Engineer: The target's only tryptophan sits among acidic residues in a helix near the C-terminus, and that stretch forms most of the site. The protein is UPF0346 protein CEF21_13365 from Bacillaceae, possibly just one domain of it.

Target sequence: MKSFYHYLMKYRHPKPKDEISRFANHAYMDHSFPKYSDEYHEISDYLELNAGYMESMAVFDEAWDLYKAESNM

Starting nanobody: EVQLVESGGGLVQTGDSLRLSCAASGSSFSSYLMAWFRQAPGKQRELVARVTTDGTTAYADFAKVRFTISRDTAKQTVYLQMSSLRPEDTAVYYCAVFRRGQEYWGQGTQVTVSS

Modelled complex:
């Protein structure tokens, strides 16, 4: 089972054109990202307190919901 | 809290069509990602299709041609239209919804496709 961070990394792109790709690029460069957590609240709290790069928390919520629906396909 | 009730399963023949329904109760249903999963005996549960709140759909490879997911936001209902059914589609089909770390699952509805 992939962690959320690992799932999110598939969205990285050198020329991002949507919010999730930009989030993935920023998270990749964020050395403090909780890479091994699969707890929504831990990651949500981290991003709200530490991730000035977030365009909105709705972007994280969308990525998380996709992760939970798709991660075990 | 969200409760999900699946319906529409049953015994059908190869080549038949079947429409599954999943009614969700509670508030704010327009804000949920909604999905269908299936689990055949002895196999892992697998995603069939999902639809986001803005109506964007995605399908597993086996479902892309034969199955259509849709939602009726006013009725808080998600559908799975299945056509050209095959014996390998035999499974318990589960409805699920996802939002902000919350996920809710139905009890499942059996679909059995005979040759």
């Amino acid at each position: 089972m992939k962690s959320f961070y690992h799932y999110l990394m598939k969205y990285r792109h050198p020329k991002p054109k949507d919010e999730i790709s930009r989030f993935a690029n920023h998270a990749y460069m964020d050395h403090s990202f909780p890479k091994y957590s699969d707890e929504y609240h831990e990651i949500s709290d981290y991003l709200e307190l530490n991730a000035g790069y977030m365009e909105s928390m709705a972007v994280f919520d969308e990525a998380w919901d996709l992760y939970k629906a798709e991660s075990n396909m | 809290e969200v409760q999900l009730v699946e319906s529409g399963g049953g015994l059908v023949q190869t080549g038949d069509s079947l429409r599954l329904s999943c009614a969700a109760s509670g508030s704010s249903f327009s804000s949920y990602l909604m999905a269908w999963f299936r689990q055949a005996p002895g196999k892992q549960r697998e995603l069939v299709a999902r639809v986001t709140t803005d109506g964007t759909t995605a399908y597993a490879d086996f479902a892309k041609v034969r199955f259509t997911i849709s939602r009726d936001t006013a009725k808080q209902t998600v559908y799975l239209q299945m056509s050209s059914l095959r014996p390998e589609d035999t499974a318990v089909y589960y409805c699920a919804v996802f939002r902000r770390g919350q996920e809710y699952w139905g009890q499942g509805t059996q679909v059995t496709v005979s040759s």

Numbering is sequential along each chain, with no antibody scheme. How does the nanobody engage?

Analyst: All structures and binding effects here are model predictions, with nothing measured. The binder's CDR3 lies against target Tyr40 and the helix face from Asp61 to Ala69, with CDR1, CDR2 and the framework alongside.

Engineer: The first step is R99P, R100M and G101M in CDR3. Arg100 packs on target Tyr40, forms a salt bridge with Asp61 and hydrogen-bonds to Asp65 through its backbone; its neighbours only graze the target. How does this stack up against the start?

Analyst: Far behind in predicted binding, with no reliable pose. Losing the salt bridge may matter, as may proline's constraint on the loop.

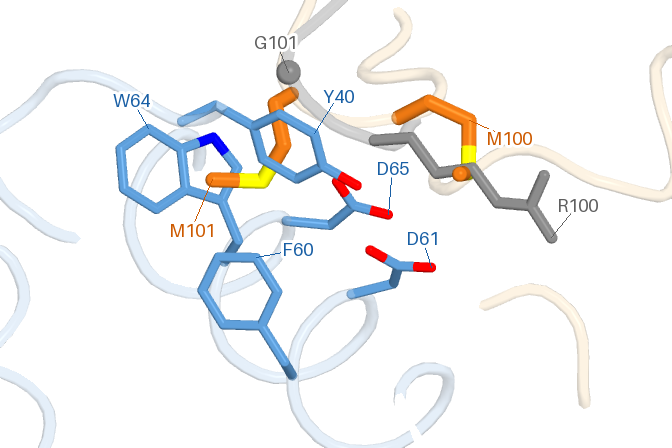
R100M and G101M overlaid on the earlier pose near target Tyr40, Asp61 and Asp65, with old side chains gray, new ones orange and target residues blue. Dashes in these pictures mark polar contacts in a single prediction; some don't hold up in repeat predictions, and the text doesn't count them.

Engineer: Binder Phe98 rests on target Asp65, Lys68 and Ala69. Is binding impaired by F98N?

Analyst: Yes, severely, by prediction, and the placement becomes uncertain. In this setting, a small amide probably cannot replace the ring's packing.

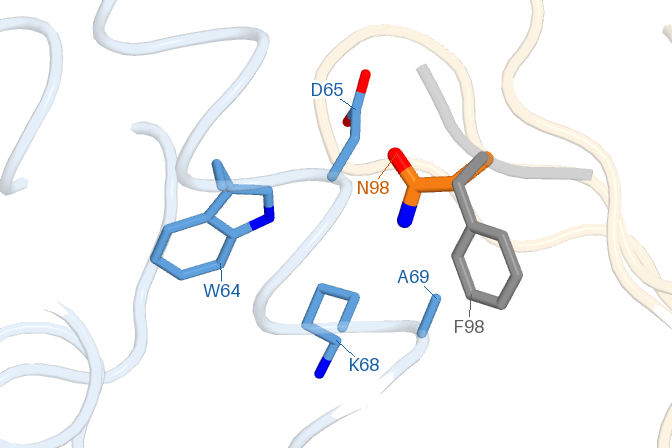
F98N overlaid near target Asp65, Lys68 and Ala69.

Engineer: R50K, F98V and R99T: good idea or bad? Arg50 in CDR2 packs on target Leu66 and pairs with Glu70, while Phe98 covers the helix and Arg99 brushes Asp65.

Analyst: Bad; predicted binding drops sharply, without a dependable pose. Valine may cover too little helix, but the changes cannot be separated.

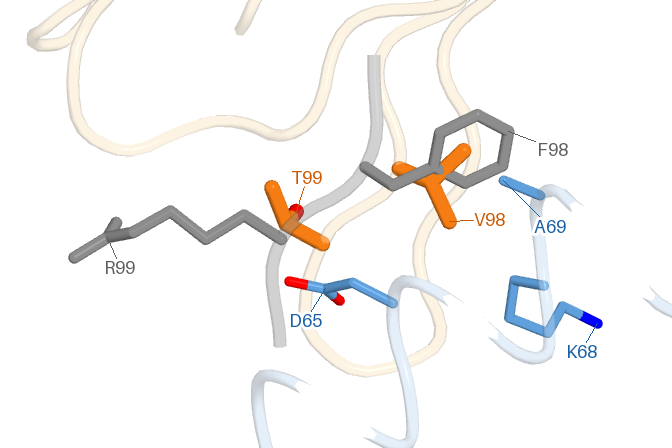
F98V and R99T overlaid near target Asp65, Lys68 and Ala69.

Engineer: Would I regret ordering L33G, F98Y and E103K? Besides Phe98, this replaces CDR1's Leu33, against target Asp65 and Leu66, and CDR3's Glu103, paired with target Lys68.

Analyst: Probably; modelled binding is much worse and no pose is convincing. Glycine gives up packing, and the new lysine could repel target Lys68.

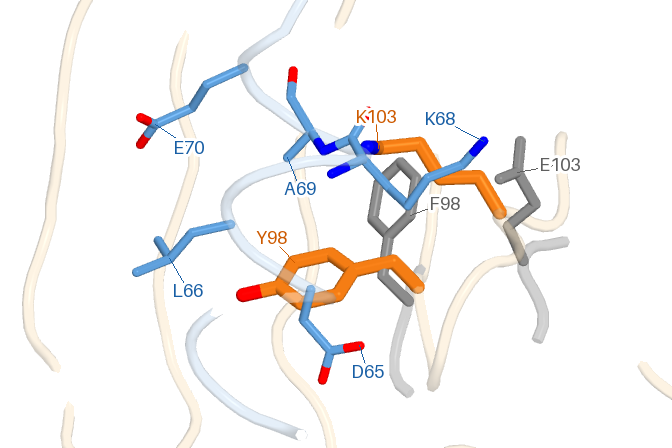
F98Y and E103K overlaid near target Asp65, Lys68 and Ala69.

Engineer: Now R99H, G101I and Q102A. Arg99 grazes target Asp65, Gly101 grazes Tyr40, Trp64 and Asp65, and Gln102 has no steady partner. How does this compare?

Analyst: Far ahead in the prediction, so it becomes the current lead. His99 packs on target Asp61 and hydrogen-bonds to Asp65, Ile101 packs on Tyr40, and Ala102 stays free. Arg100 adds hydrogen bonds to target Tyr40 and, through its backbone, Trp64, while Phe98 leaves Asp65. A better-fitting loop is the likely reason, though no single change can take credit.

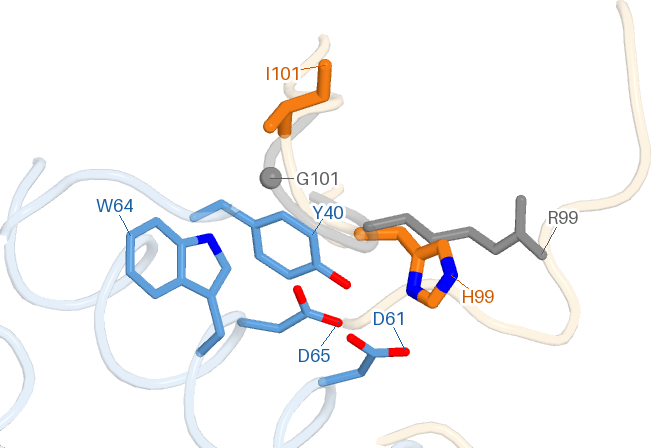
G101I and R99H beside target Tyr40, Asp61, Trp64 and Asp65.

Engineer: Do F98T, R100Y and I101F impair binding? Phe98 now sits on target Lys68 and Ala69, Arg100 holds Asp61 and Tyr40, and Ile101 leans on Tyr40.

Analyst: Yes, heavily, in the model, which finds no settled pose. Tyrosine cannot form the salt bridge, and two new rings may crowd the loop.

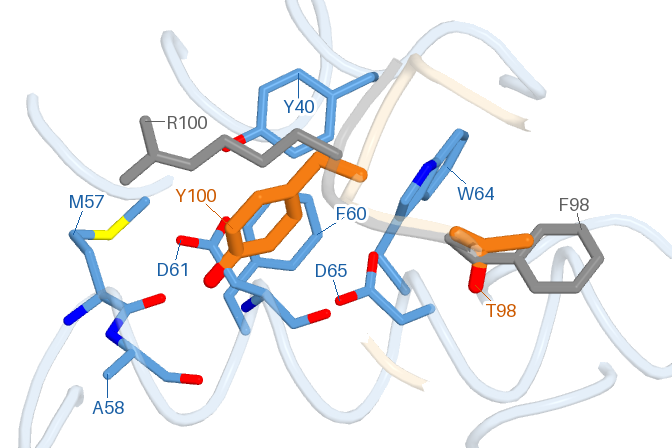
R100Y and F98T overlaid near target Tyr40, Asp61 and Asp65.

Engineer: Good idea or bad: T52A, I101F and E103K? Thr52 in CDR2 skims target Glu62 and Leu66, Ile101 meets Tyr40, and Glu103 now only brushes Lys68 and Asn72.

Analyst: Bad; expected binding falls steeply and the pose is unresolved. Extra bulk at target Tyr40 or positive charge near Lys68 could be responsible.

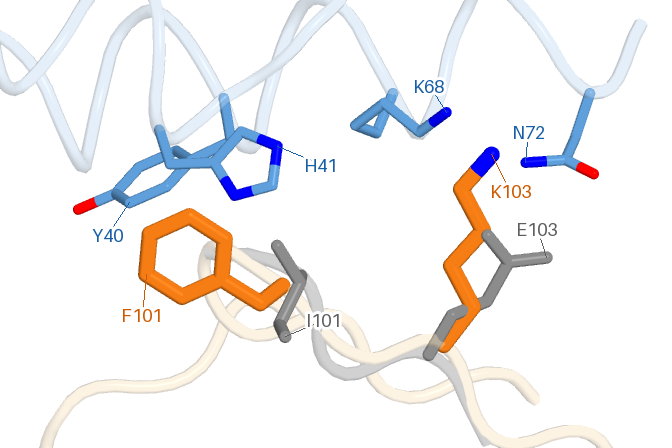
I101F and E103K overlaid near target Tyr40, Lys68 and Asn72.

Engineer: Would I regret H99K, R100L and E103H? His99 and Arg100 grip target Asp61 and Asp65, and Glu103 is peripheral.

Analyst: Probably; predicted binding is far weaker, with no trustworthy pose. Lysine at 99 apparently cannot make up for the side chains removed.

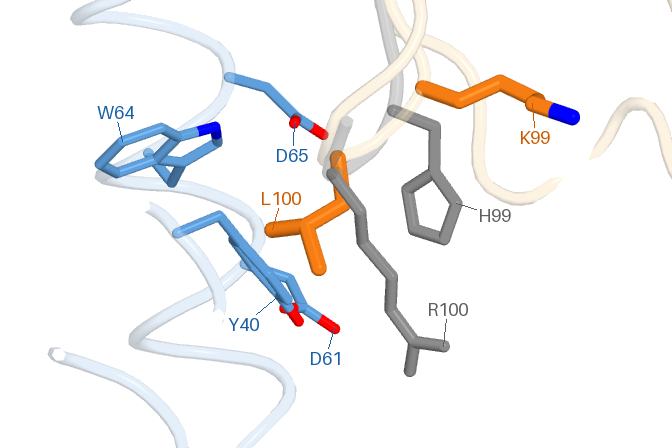
R100L and H99K overlaid near target Asp61, Trp64 and Asp65.

Engineer: Where do L33M, T52N and E103S stand against the current lead? Leu33 packs on target Asp65 and Leu66; Thr52 and Glu103 make only glancing contact.

Analyst: Far behind, as computed, and the binder shifts. Met33 packs on target Glu62 and Leu66, Asn52 hydrogen-bonds to Asp18, and Ser103 has no steady contact. The framework gains contacts at target Ala69 and Glu70, but Phe37 loses Asn72 and Phe98 loses Lys68. The new arrangement seems to cost more than it supplies.

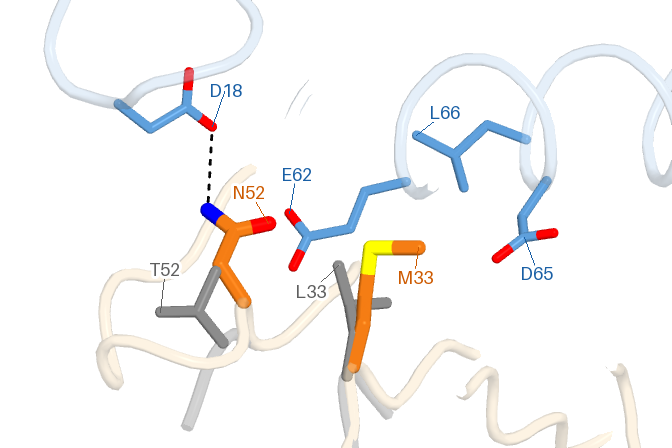
L33M and T52N near target Asp18, Glu62 and Leu66, with the old binder laid onto the new pose.

Engineer: Is binding hurt by L33Y, T52G and I101V? Leu33 and Thr52 border target Leu66, and Ile101 covers Tyr40.

Analyst: Yes, greatly, according to the model, and no clear pose emerges. Tyrosine may be too large for leucine's place against the helix.

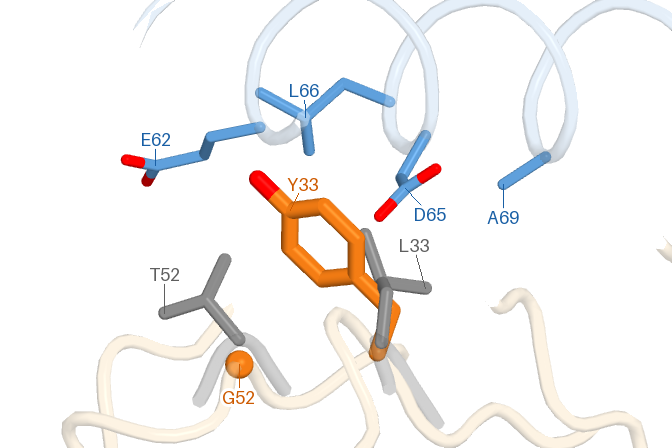
L33Y and T52G overlaid near target Glu62, Asp65 and Leu66.

Engineer: T52Q, H99R and A102L: good or bad? Thr52 skims target Glu62 and Leu66, His99 contacts Asp61 and Asp65, and Ala102 is free.

Analyst: Bad; modelled binding plunges and the placement is doubtful. Arginine at 99 made little contact in the starting design, so histidine's shape may matter more than positive charge.

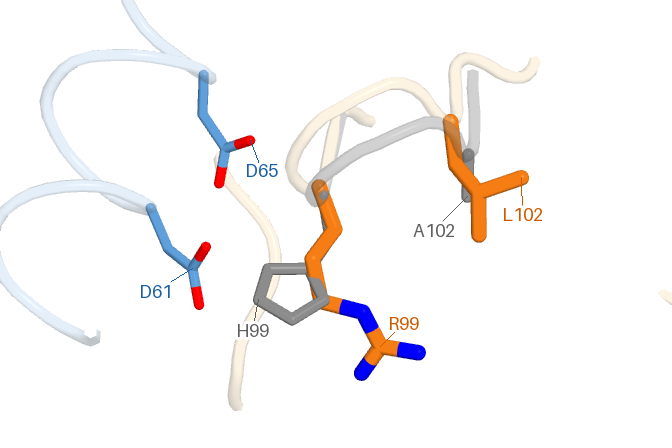
H99R and A102L overlaid near target Asp61 and Asp65.

Engineer: Would I regret R50L? In the current lead, Arg50 packs on target Leu66 but no longer pairs with Glu70.

Analyst: No, predicted binding improves, and this becomes the current lead. Leu50 also packs on target Leu66. It plausibly suits that hydrophobic neighbour better than an arginine without a charge partner.

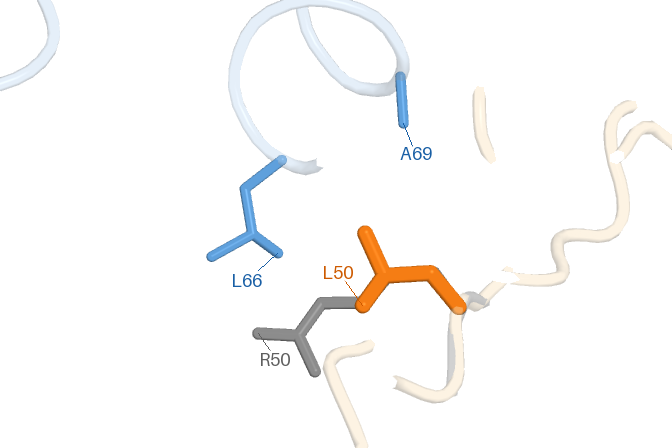
R50L beside target Leu66 and Ala69.

Engineer: How does R100L alone stack up? Arg100 has its salt bridge to target Asp61, a hydrogen bond to Tyr40, packing on both, and backbone bonds to Trp64 and Asp65.

Analyst: Far behind in predicted binding. Leu100 keeps the packing and backbone bonds but loses the salt bridge and the Tyr40 hydrogen bond, and His99 slips off target Asp61. That points to arginine's charged tip as the important part.

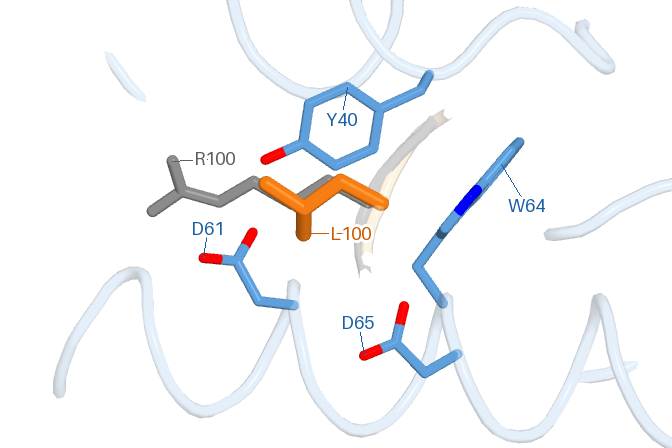
R100L beside target Tyr40, Asp61, Trp64 and Asp65.

Engineer: Do M34A, T52Q and F98N impair binding? Met34 in CDR1 has no steady contact, Thr52 now packs on target Glu62, and Phe98 on Lys68 and Ala69.

Analyst: Yes, the computed loss is large, with no firm pose. Contacts cannot tell us which change or combination is responsible.

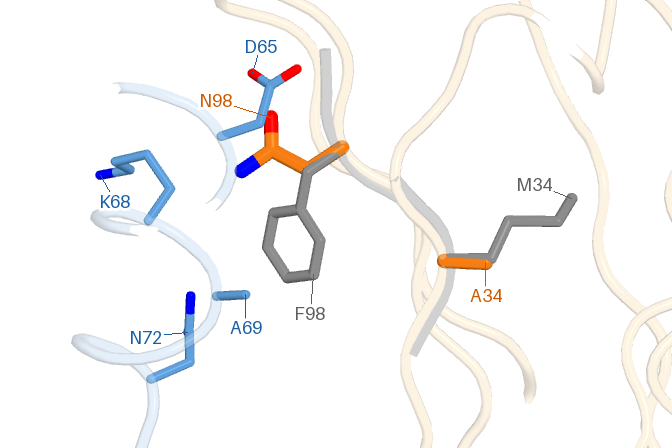
F98N and M34A overlaid near target Asp65, Lys68 and Ala69.

Engineer: Are S31L, I101T and E103K a good idea? Ser31 in CDR1 grazes target Asp65, Ile101 packs on Tyr40, and Glu103 lies near Lys68.

Analyst: No, expected binding drops a long way and the pose is uncertain. Threonine offers target Tyr40 less hydrophobic surface, and lysine again approaches a like charge; either could contribute.

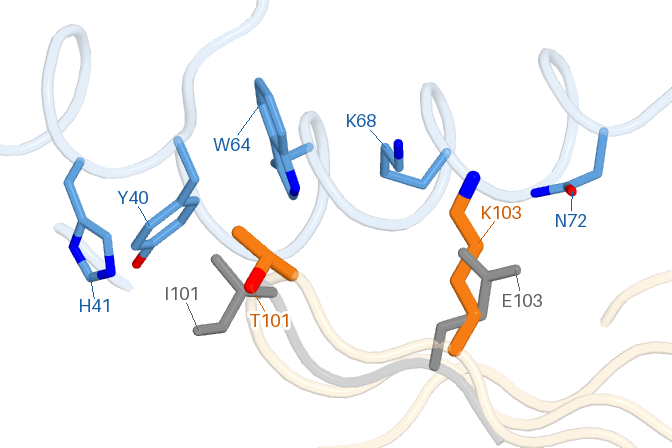
I101T and E103K overlaid near target Tyr40, Lys68 and Asn72.

Engineer: Would I regret L33F, D54E and R100L? Leu33 rests on target Asp65 and Leu66, CDR2's Asp54 sits near the like-charged Glu62, and Arg100 pairs with Asp61.

Analyst: Probably; predicted binding is much poorer, without a credible pose. R100L was costly alone, and glutamate at 54 keeps the negative charge.

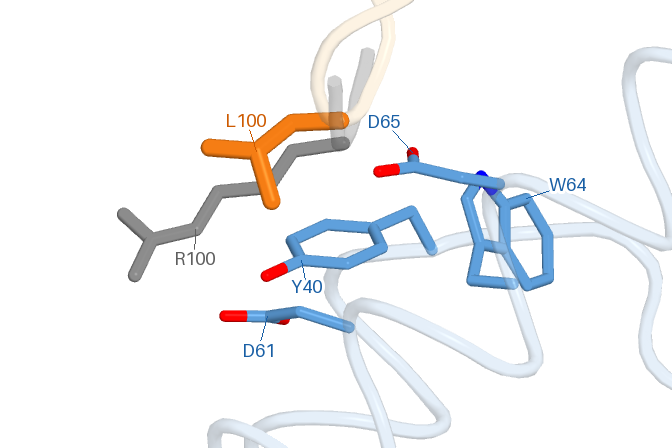
R100L beside target Tyr40, Asp61 and Asp65.

Engineer: How does T52Q by itself compare, given that Thr52 packs on target Glu62?

Analyst: Roughly level in the prediction, so the current lead stays. Gln52 packs on target Leu66 instead, apparently an even trade.

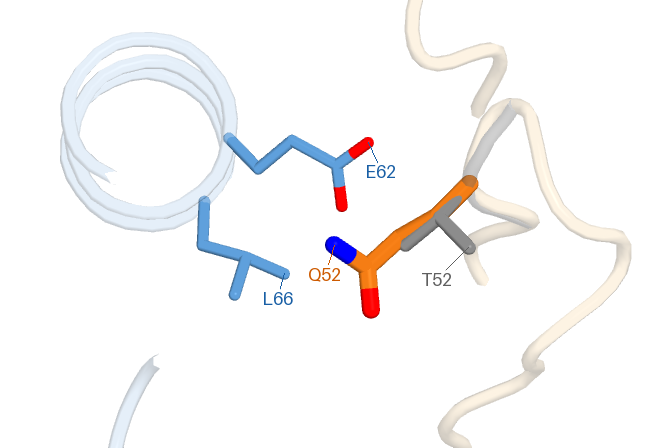
T52Q beside target Glu62 and Leu66.

Engineer: Is binding impaired by L50A, T52L and E103L? Leu50 covers target Leu66, Thr52 meets Glu62, and Glu103 brushes Lys68 and Asn72.

Analyst: Yes, badly, as modelled, with no well-defined pose. Alanine may be too short to cover target Leu66, though it is not tried alone.

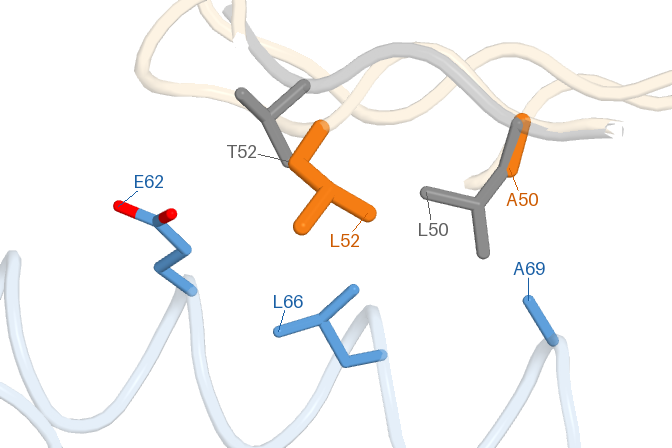
T52L and L50A overlaid near target Glu62, Leu66 and Ala69.

Engineer: S28D, M34A and F98N: good idea or bad? Ser28 and Met34 in CDR1 have no steady contacts, and Phe98 packs on target Lys68 and Ala69.

Analyst: Good; predicted affinity rises, making this the current lead. Asp28 and Ala34 still lack steady contacts, while Asn98 hydrogen-bonds to the backbone of target Asp65 and packs on Met73. In the framework, Phe37 gains target Met73 and Leu47 gains Glu70; Arg45 switches to a backbone bond with Asn72, and Trp105 leaves Asn72. The smaller residue at 98 may make room for the target's tail. Yet F98N fared poorly alone on the starting design, and also with M34A and T52Q, and the contacts do not explain that difference.

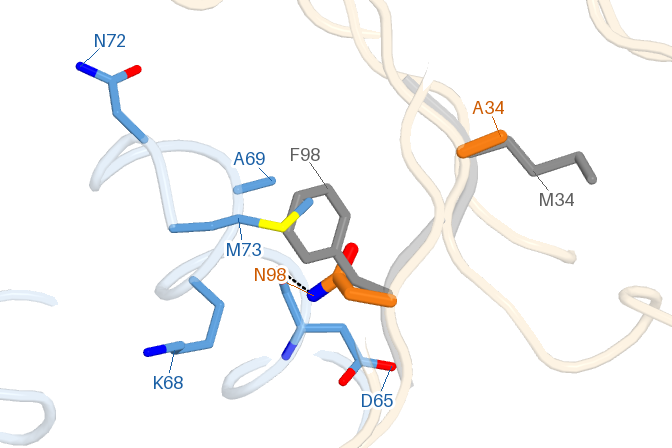
F98N and M34A near target Asp65, Asn72 and Met73.

Engineer: Which design is best overall?

Analyst: That last one, carrying S28D, M34A, R50L, F98N, R99H, G101I and Q102A. It is predicted to bind far better than the start, with a confidently modelled interface.

Final sequence: EVQLVESGGGLVQTGDSLRLSCAASGSDFSSYLAAWFRQAPGKQRELVALVTTDGTTAYADFAKVRFTISRDTAKQTVYLQMSSLRPEDTAVYYCAVNHRIAEYWGQGTQVTVSS

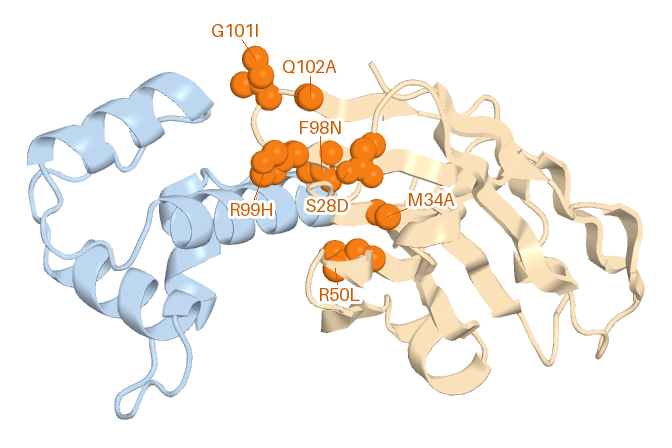
The final complex, with the target pale blue, the binder pale orange and side chains that differ from the start as orange spheres.

Engineer: So what does this target want from a binder?

Analyst: The predictions favor arginine at binder position 100, pairing with target Asp61 and hydrogen-bonding to Tyr40. They favor flanking it with histidine at 99, for target Asp61 and Asp65, and isoleucine at 101, for Tyr40, although those two arrived together. Leucines at binder 33 and 50 suit target Leu66, while framework Phe37, Arg45, Leu47 and Trp105 hold the target's end from Ala69 to Met73.

Binder position 52 tolerates threonine or glutamine. Position 98 depends on context, with asparagine favored only alongside Asp28 and Ala34. Above all, the predictions argue against removing the charge at 100. They also discourage lysine at 103, near target Lys68, and glycine or aromatic rings at 33, though those appear only in combination with other changes.